User: The target is a Mov34 MPN PAD-1 family protein from Cyanobacteriota.

Target sequence: MALTLTQAHIERVQAHAEQAYPHEGCGLLVGLFDAVADQKTLVDVVLLDNAWTADVADNLAESGQGNSATMTKARRYCIDPKDLFETQRQAREKGLTIIGVYHSHPDAEAVPSECDRNLAWSSYSYIIASVRNGVAVDLQNWQLDSSHQFQPEPLKIAPASAAKDRMPLVVLK

Starting minibinder: GSTTFQVQPVRLDGKPIKILIAAMTEGRGVTPLNVPVPADVDVENMSDEERMAIVDRYLRENQ

Here is the predicted structure of the unmutated complex.
Amino acid sequence: MALTLTQAHIERVQAHAEQAYPHEGCGLLVGLFDAVADQKTLVDVVLLDNAWTADVADNLAESGQGNSATMTKARRYCIDPKDLFETQRQAREKGLTIIGVYHSHPDAEAVPSECDRNLAWSSYSYIIASVRNGVAVDLQNWQLDSSHQFQPEPLKIAPASAAKDRMPLVVLK
Amino acid sequence: GSTTFQVQPVRLDGKPIKILIAAMTEGRGVTPLNVPVPADVDVENMSDEERMAIVDRYLRENQ
């Protein structure tokens, strides 16, 4: 019941979230899921352009909901299905799978919204980065419980010595 | 192990399709899997065995 990743993964997520500010950044988490050990290991973050557009927001407003504060609570990020399927295909070629989603909350807490919960998948890890005034200030990880409610999912940061032991003897700059 | 399914309607290049999402509670590093399905296929009302056949076909065709 944990997601193992590296500091470099965290820094990539945070940098992307800062670059996307004031919009929501998003991406796909690619790695290994060991269902027997109930553990996920992040291998790569596929950083994406957010497919959210004014047309998507306008379509939600015109669906009979009215344009109110609740419409501004609609999700403000969208992963294009093309990117989802392409990422899935490429991951499988490398013996990996999609294990979760990252997105950011500009000027808001790293806490899932109701919209995030409604679109969430029970096996996925959901990393949320909080960016305030263009600076990443928090990063939290979440997973759905059996009642379809988000709970904190522990992040295990792989130590530098463990990463060194697993890598070839080539020193990364 | 058990497999659960969820269906999500989406648009791909402006055309409606469905994503059949298969999550296996056991297995080695393959869950959930996102399988594109034509919008006119009634995956919401078929049996889990039929859904799994769709997933298995996708896996064979996309090795």

Model: All structures and outcomes here are predictions, with no measurements behind them.

User: What does M24R do in the binder?

Model: The predicted effect is neutral, so the parent sequence, the best so far, stays. Neither methionine nor arginine at this strand 2 position keeps contact with the target.

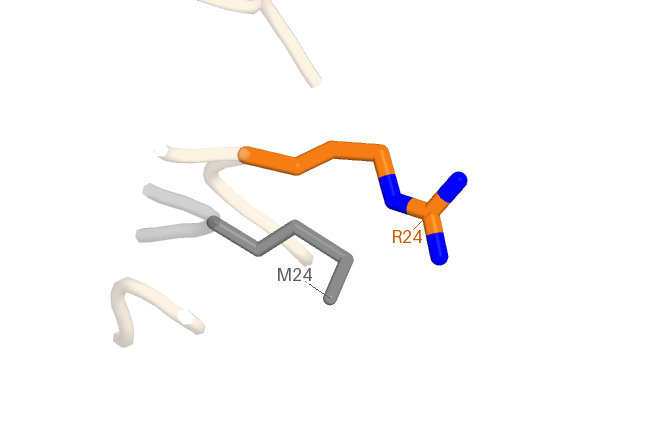
M24R, with the old side chain gray and the new one orange; target residues, otherwise blue, are too distant to appear. Throughout, dashed lines are the polar contacts of just the one model drawn; the text goes by what most predictions agree on, which may be fewer bonds.

User: And Q6M?

Model: It is computed to be unfavorable. Q6, in strand 1, rests against target W121, whereas methionine only grazes it and the binder shifts. The polar amide may help position this strand.

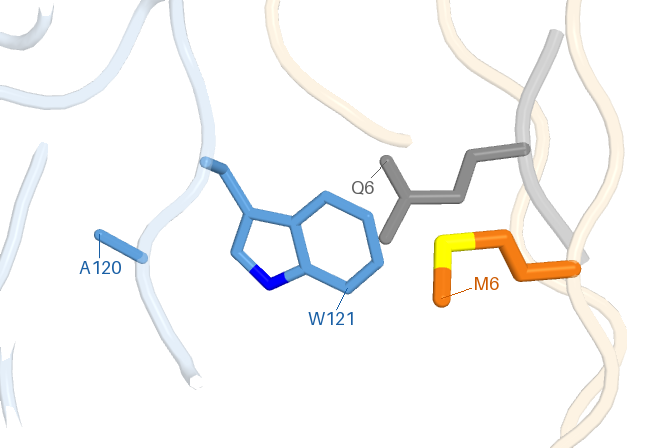
Q6M beside target A120 and W121.

User: What about Y58R?

Model: The predicted effect is strongly negative. Y58, in the binder's helix, hydrogen-bonds to target Q88; with arginine, the binder cannot be placed reliably. Arginine can also donate hydrogen bonds, so tyrosine's shape or neutrality may matter.

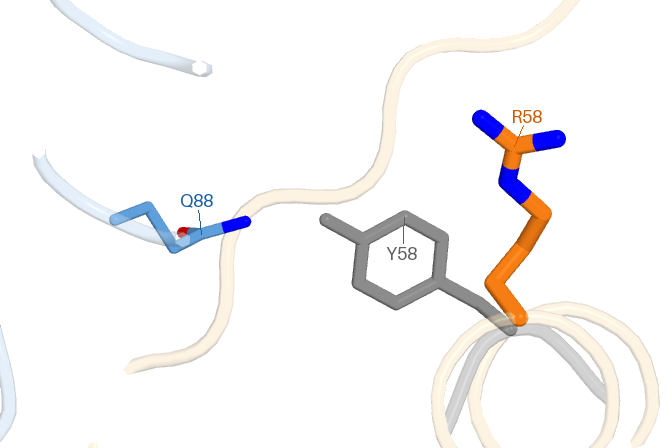
Y58R overlaid on the parent sequence's pose, with target Q88.

User: How does F5D+M24W fare?

Model: It is computed to be highly unfavorable. Neither original strand residue steadily contacts the target, yet the variant has no dependable binding arrangement. Lost contacts do not explain this, and neither replacement can be blamed alone.

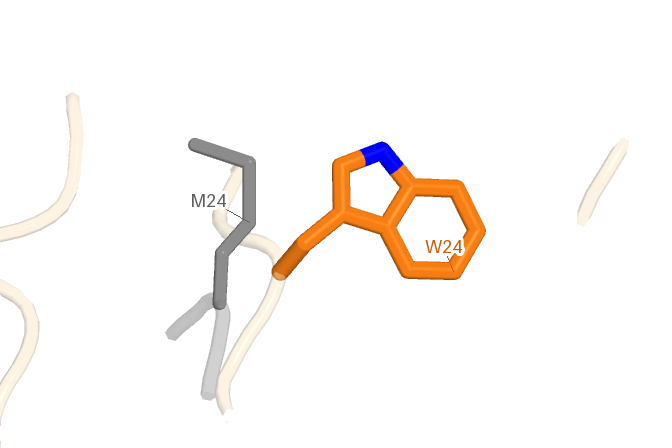
M24W overlaid on the parent sequence's pose, with no target residue nearby.

User: And R11M+I19F?

Model: The predicted effect is strongly negative. In the parent sequence, R11 in strand 1 brushes target P81 and I19 in strand 2 lies against target F85. The variant's placement is uncertain. Phenylalanine might crowd that hydrophobic contact, but this pair alone cannot show it.

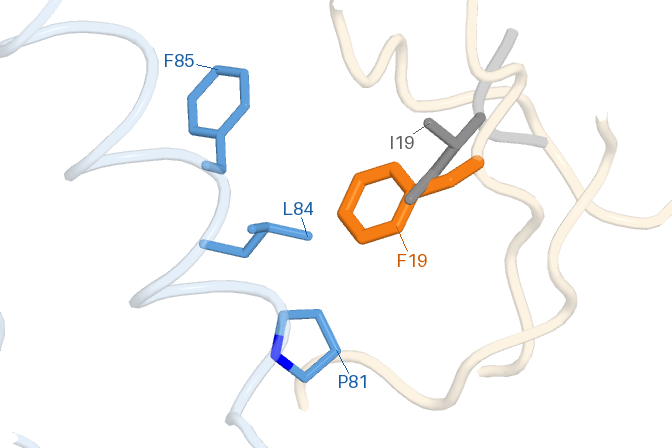
I19F with target P81, L84 and F85.

User: What happens with G29R?

Model: It is computed to be favorable and becomes the parent sequence. Glycine in strand 3 only skims target F33 and T97, while arginine lies against target L32. The binder shifts: its R28 gains a salt bridge to target D34 and a backbone hydrogen bond with target A35, and its R11 backbone bonds to target N59. The benefit may come largely from this repositioning.

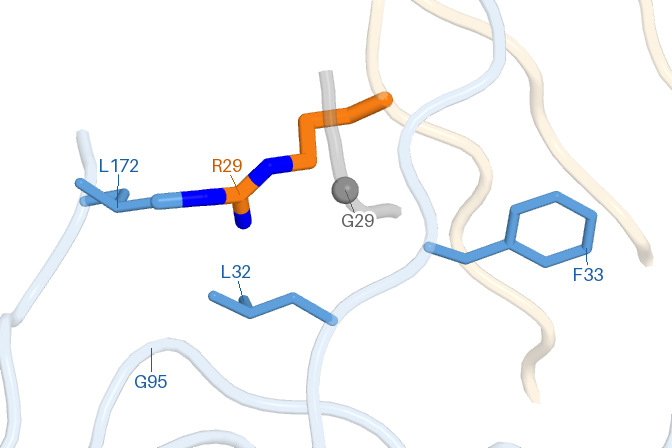
G29R among target L32, F33, G95 and L172.

User: What about A23Q?

Model: The predicted effect is neutral, and it is not kept. In strand 2, glutamine turns alanine's faint contact with target S123 into a hydrogen bond. Binder R11 loses target D58, N59 and E62, possibly offsetting that gain.

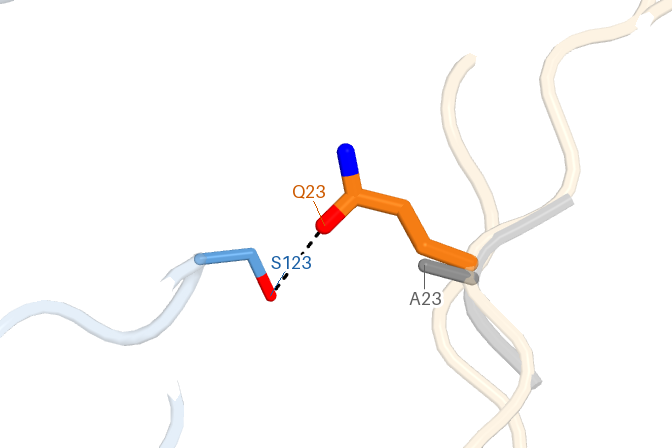
A23Q beside target S123.

User: And V10S+R29K?

Model: This variant is computed to be unfavorable. Serine in strand 1 loosens valine's hydrophobic contact with target P81, and lysine trades target L32 for a hydrogen bond to the target G95 backbone. Binder R28 settles against target D34, while R11 loses target D58, N59 and E62. Poorer packing at position 10 is a plausible cause, though not isolated.

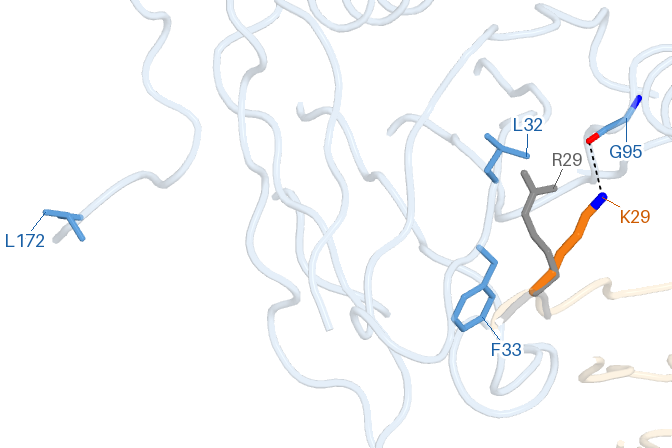
R29K with target L32, F33, G95 and L172.

User: What does P32L do?

Model: The predicted effect is positive, and it joins G29R in the parent sequence. Proline in strand 3 sits against target T97 and Y124. Leucine keeps the backbone bond to T97 and the Y124 contact, and also reaches target F33 and S123, probably filling this partly aromatic patch better. Binder R29 gains a bond to the target G95 backbone. R11 loses its hold on target D58, N59 and E62, which therefore looks dispensable.

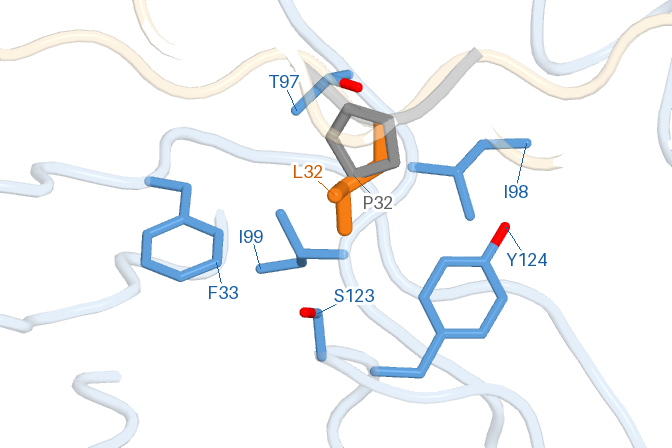
P32L among target F33, T97, S123 and Y124.

User: How about R28N?

Model: It is computed to be neutral, so R28 stays. Asparagine in this loop gives up target D34, salt bridge included, but retains the backbone bond with target A35 and contact with target V36. The charge appears inessential.

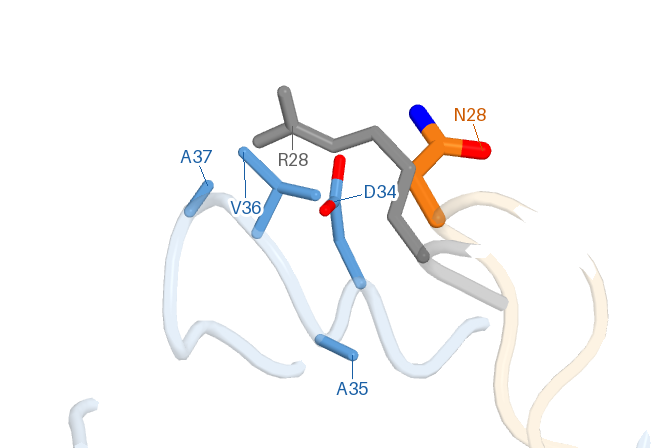
R28N beside target D34, A35, V36 and A37.

User: And R11M alone?

Model: The predicted effect is neutral, leaving the parent sequence unchanged. Arginine only brushes target N59 and P81, and methionine's closer contact with N59 brings no evident benefit. This points toward I19F as the earlier pair's problem, although the parent sequence now differs.

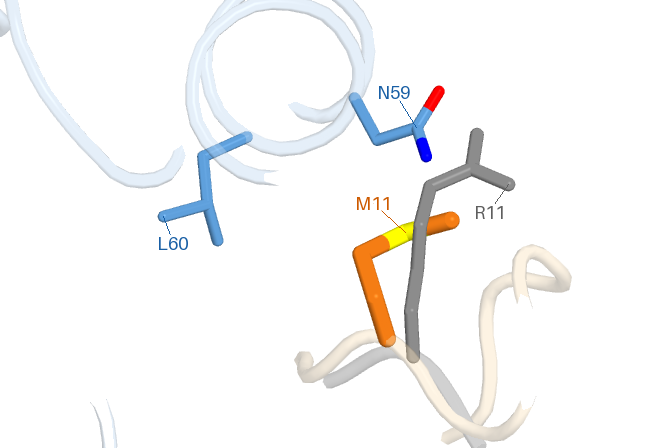
R11M near target N59 and L60.

User: What about R11G+R29F?

Model: It is computed to be unfavorable. Glycine keeps only a faint contact with target P81, which binder L12 now meets. Phenylalanine lies against target L32 and D34 but loses the bond to target G95. That loss or a more flexible strand 1 could be responsible.

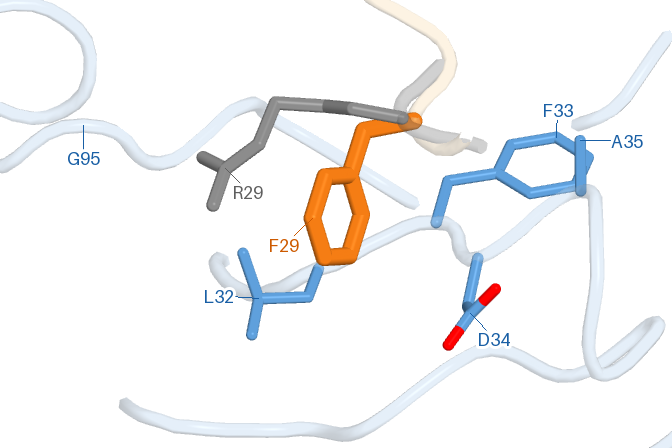
R29F with target L32, D34 and G95.

User: How does I21Q+Q63P fare?

Model: The predicted effect is positive, and both replacements enter the parent sequence. Glutamine in strand 2 keeps isoleucine's contact with target W121 and adds packing and a hydrogen bond with target Y124. Binder Q8 gains a bond to the target L119 backbone. The terminal proline grazes target R92, where glutamine has no lasting contact. An amide suits tyrosine's hydroxyl, but neither replacement can be credited separately.

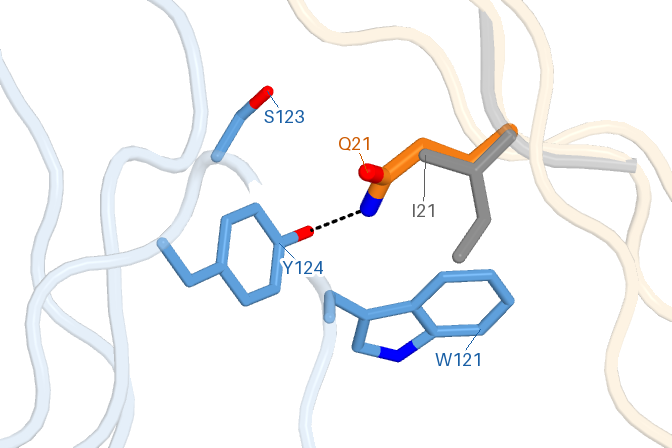
I21Q beside target W121, S123 and Y124.

User: And R29K+N34H?

Model: The pair is computed to be neutral and is not carried forward. Lysine preserves the bond to target G95. Histidine, also in strand 3, keeps asparagine's contact with target L84 and bonds to target Q88 and Y124, while adding packing against target W121 and Y124. Binder Q21 loses Y124, suggesting that the two positions compete for it.

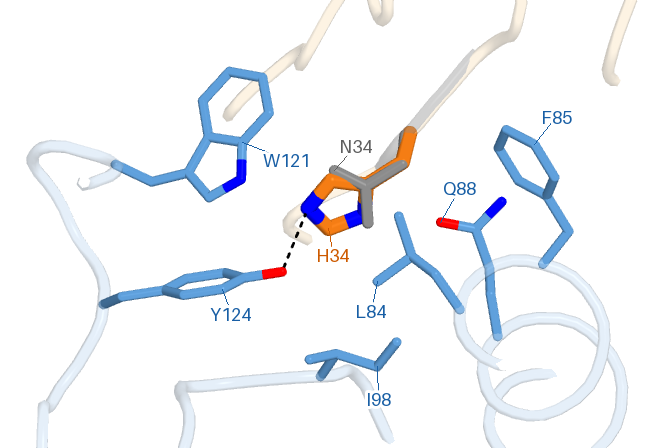
N34H among target L84, Q88, W121 and Y124.

User: What does V30F do?

Model: Its predicted effect is negative. Both residues pair strand 3 with the backbone of target F33 and contact target F33 and A35. However, binder L32 loses F33 and binder Q21 loses packing against target Y124, although L12 gains target P81. The larger ring may disturb the surrounding fit.

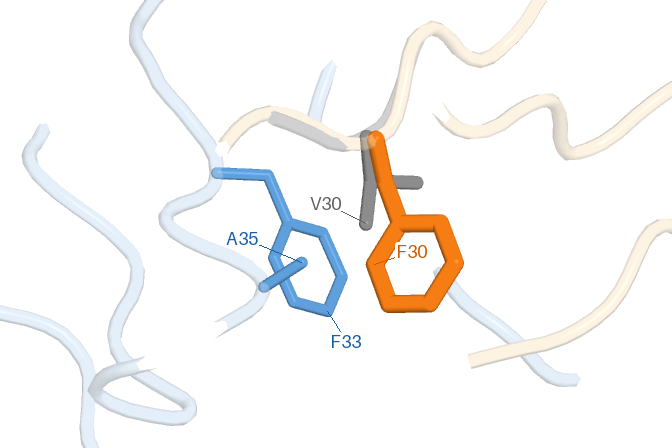
V30F beside target F33 and A35.

User: And V30A+L33F?

Model: It is computed to be unfavorable. Alanine keeps target F33 but no longer reaches target A35. Further along strand 3, phenylalanine meets target R92 instead of leucine's partner, target Q88. Binder Y58 loses its Q88 bond and binder L32 loses target F33, while R29 gains target L32. Either size change could be at fault.

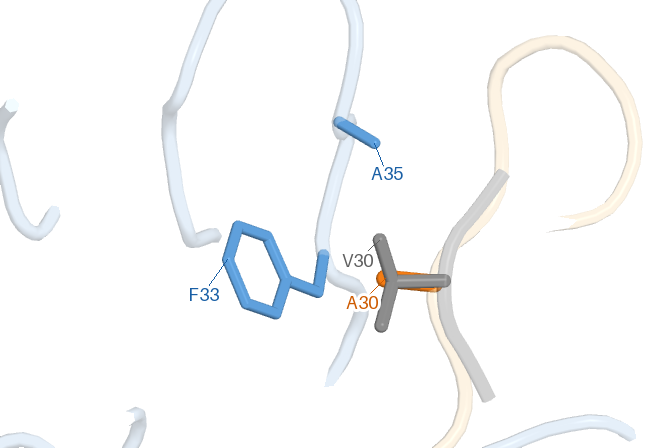
V30A beside target F33 and A35.

User: Which design ranks best overall?

Model: The variant carrying I21Q+G29R+P32L+Q63P is computed to be far more favorable than the start, with a confidently modelled interface.

Its sequence: GSTTFQVQPVRLDGKPIKILQAAMTEGRRVTLLNVPVPADVDVENMSDEERMAIVDRYLRENP

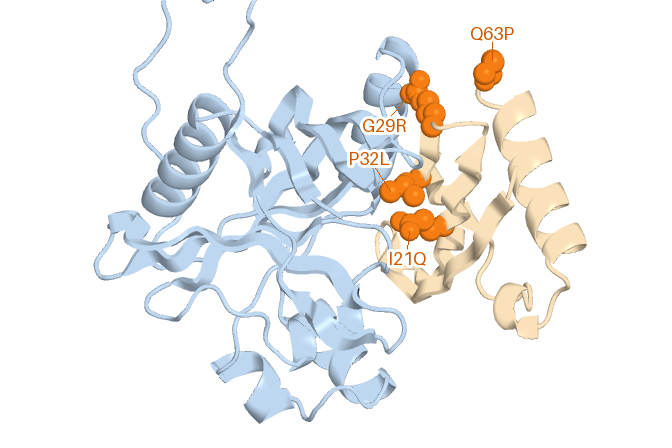
The final complex, with the target pale blue, the binder pale orange and side chains differing from the start as orange spheres.

User: What does this target want from a binder?

Model: The predictions favor backbone hydrogen bonds from binder positions 28, 30 and 32 to target A35, F33 and T97, with medium-sized hydrophobic side chains at 30 and 32. Position 29 suits arginine, and perhaps lysine, reaching target G95.

On the target's helix, they favor aliphatic V10, L12 and I19 against target P81, K82 and F85, with acidic D13 pairing with K82, and binder L33, N34 and Y58 around target Q88. Near target W121 and Y124, glutamines at 6, 8 and 21 combine packing with hydrogen bonding. Some of these preferences rest on modelled contacts alone.

Binder positions 11, 23, 24 and 28 tolerate some change. The predictions disfavor methionine at 6, phenylalanine at 30 and especially arginine at 58. Paired replacements also suggest, less certainly, avoiding serine at 10 and phenylalanine at 19, 29 or 33, and they weigh heavily against F5D+M24W.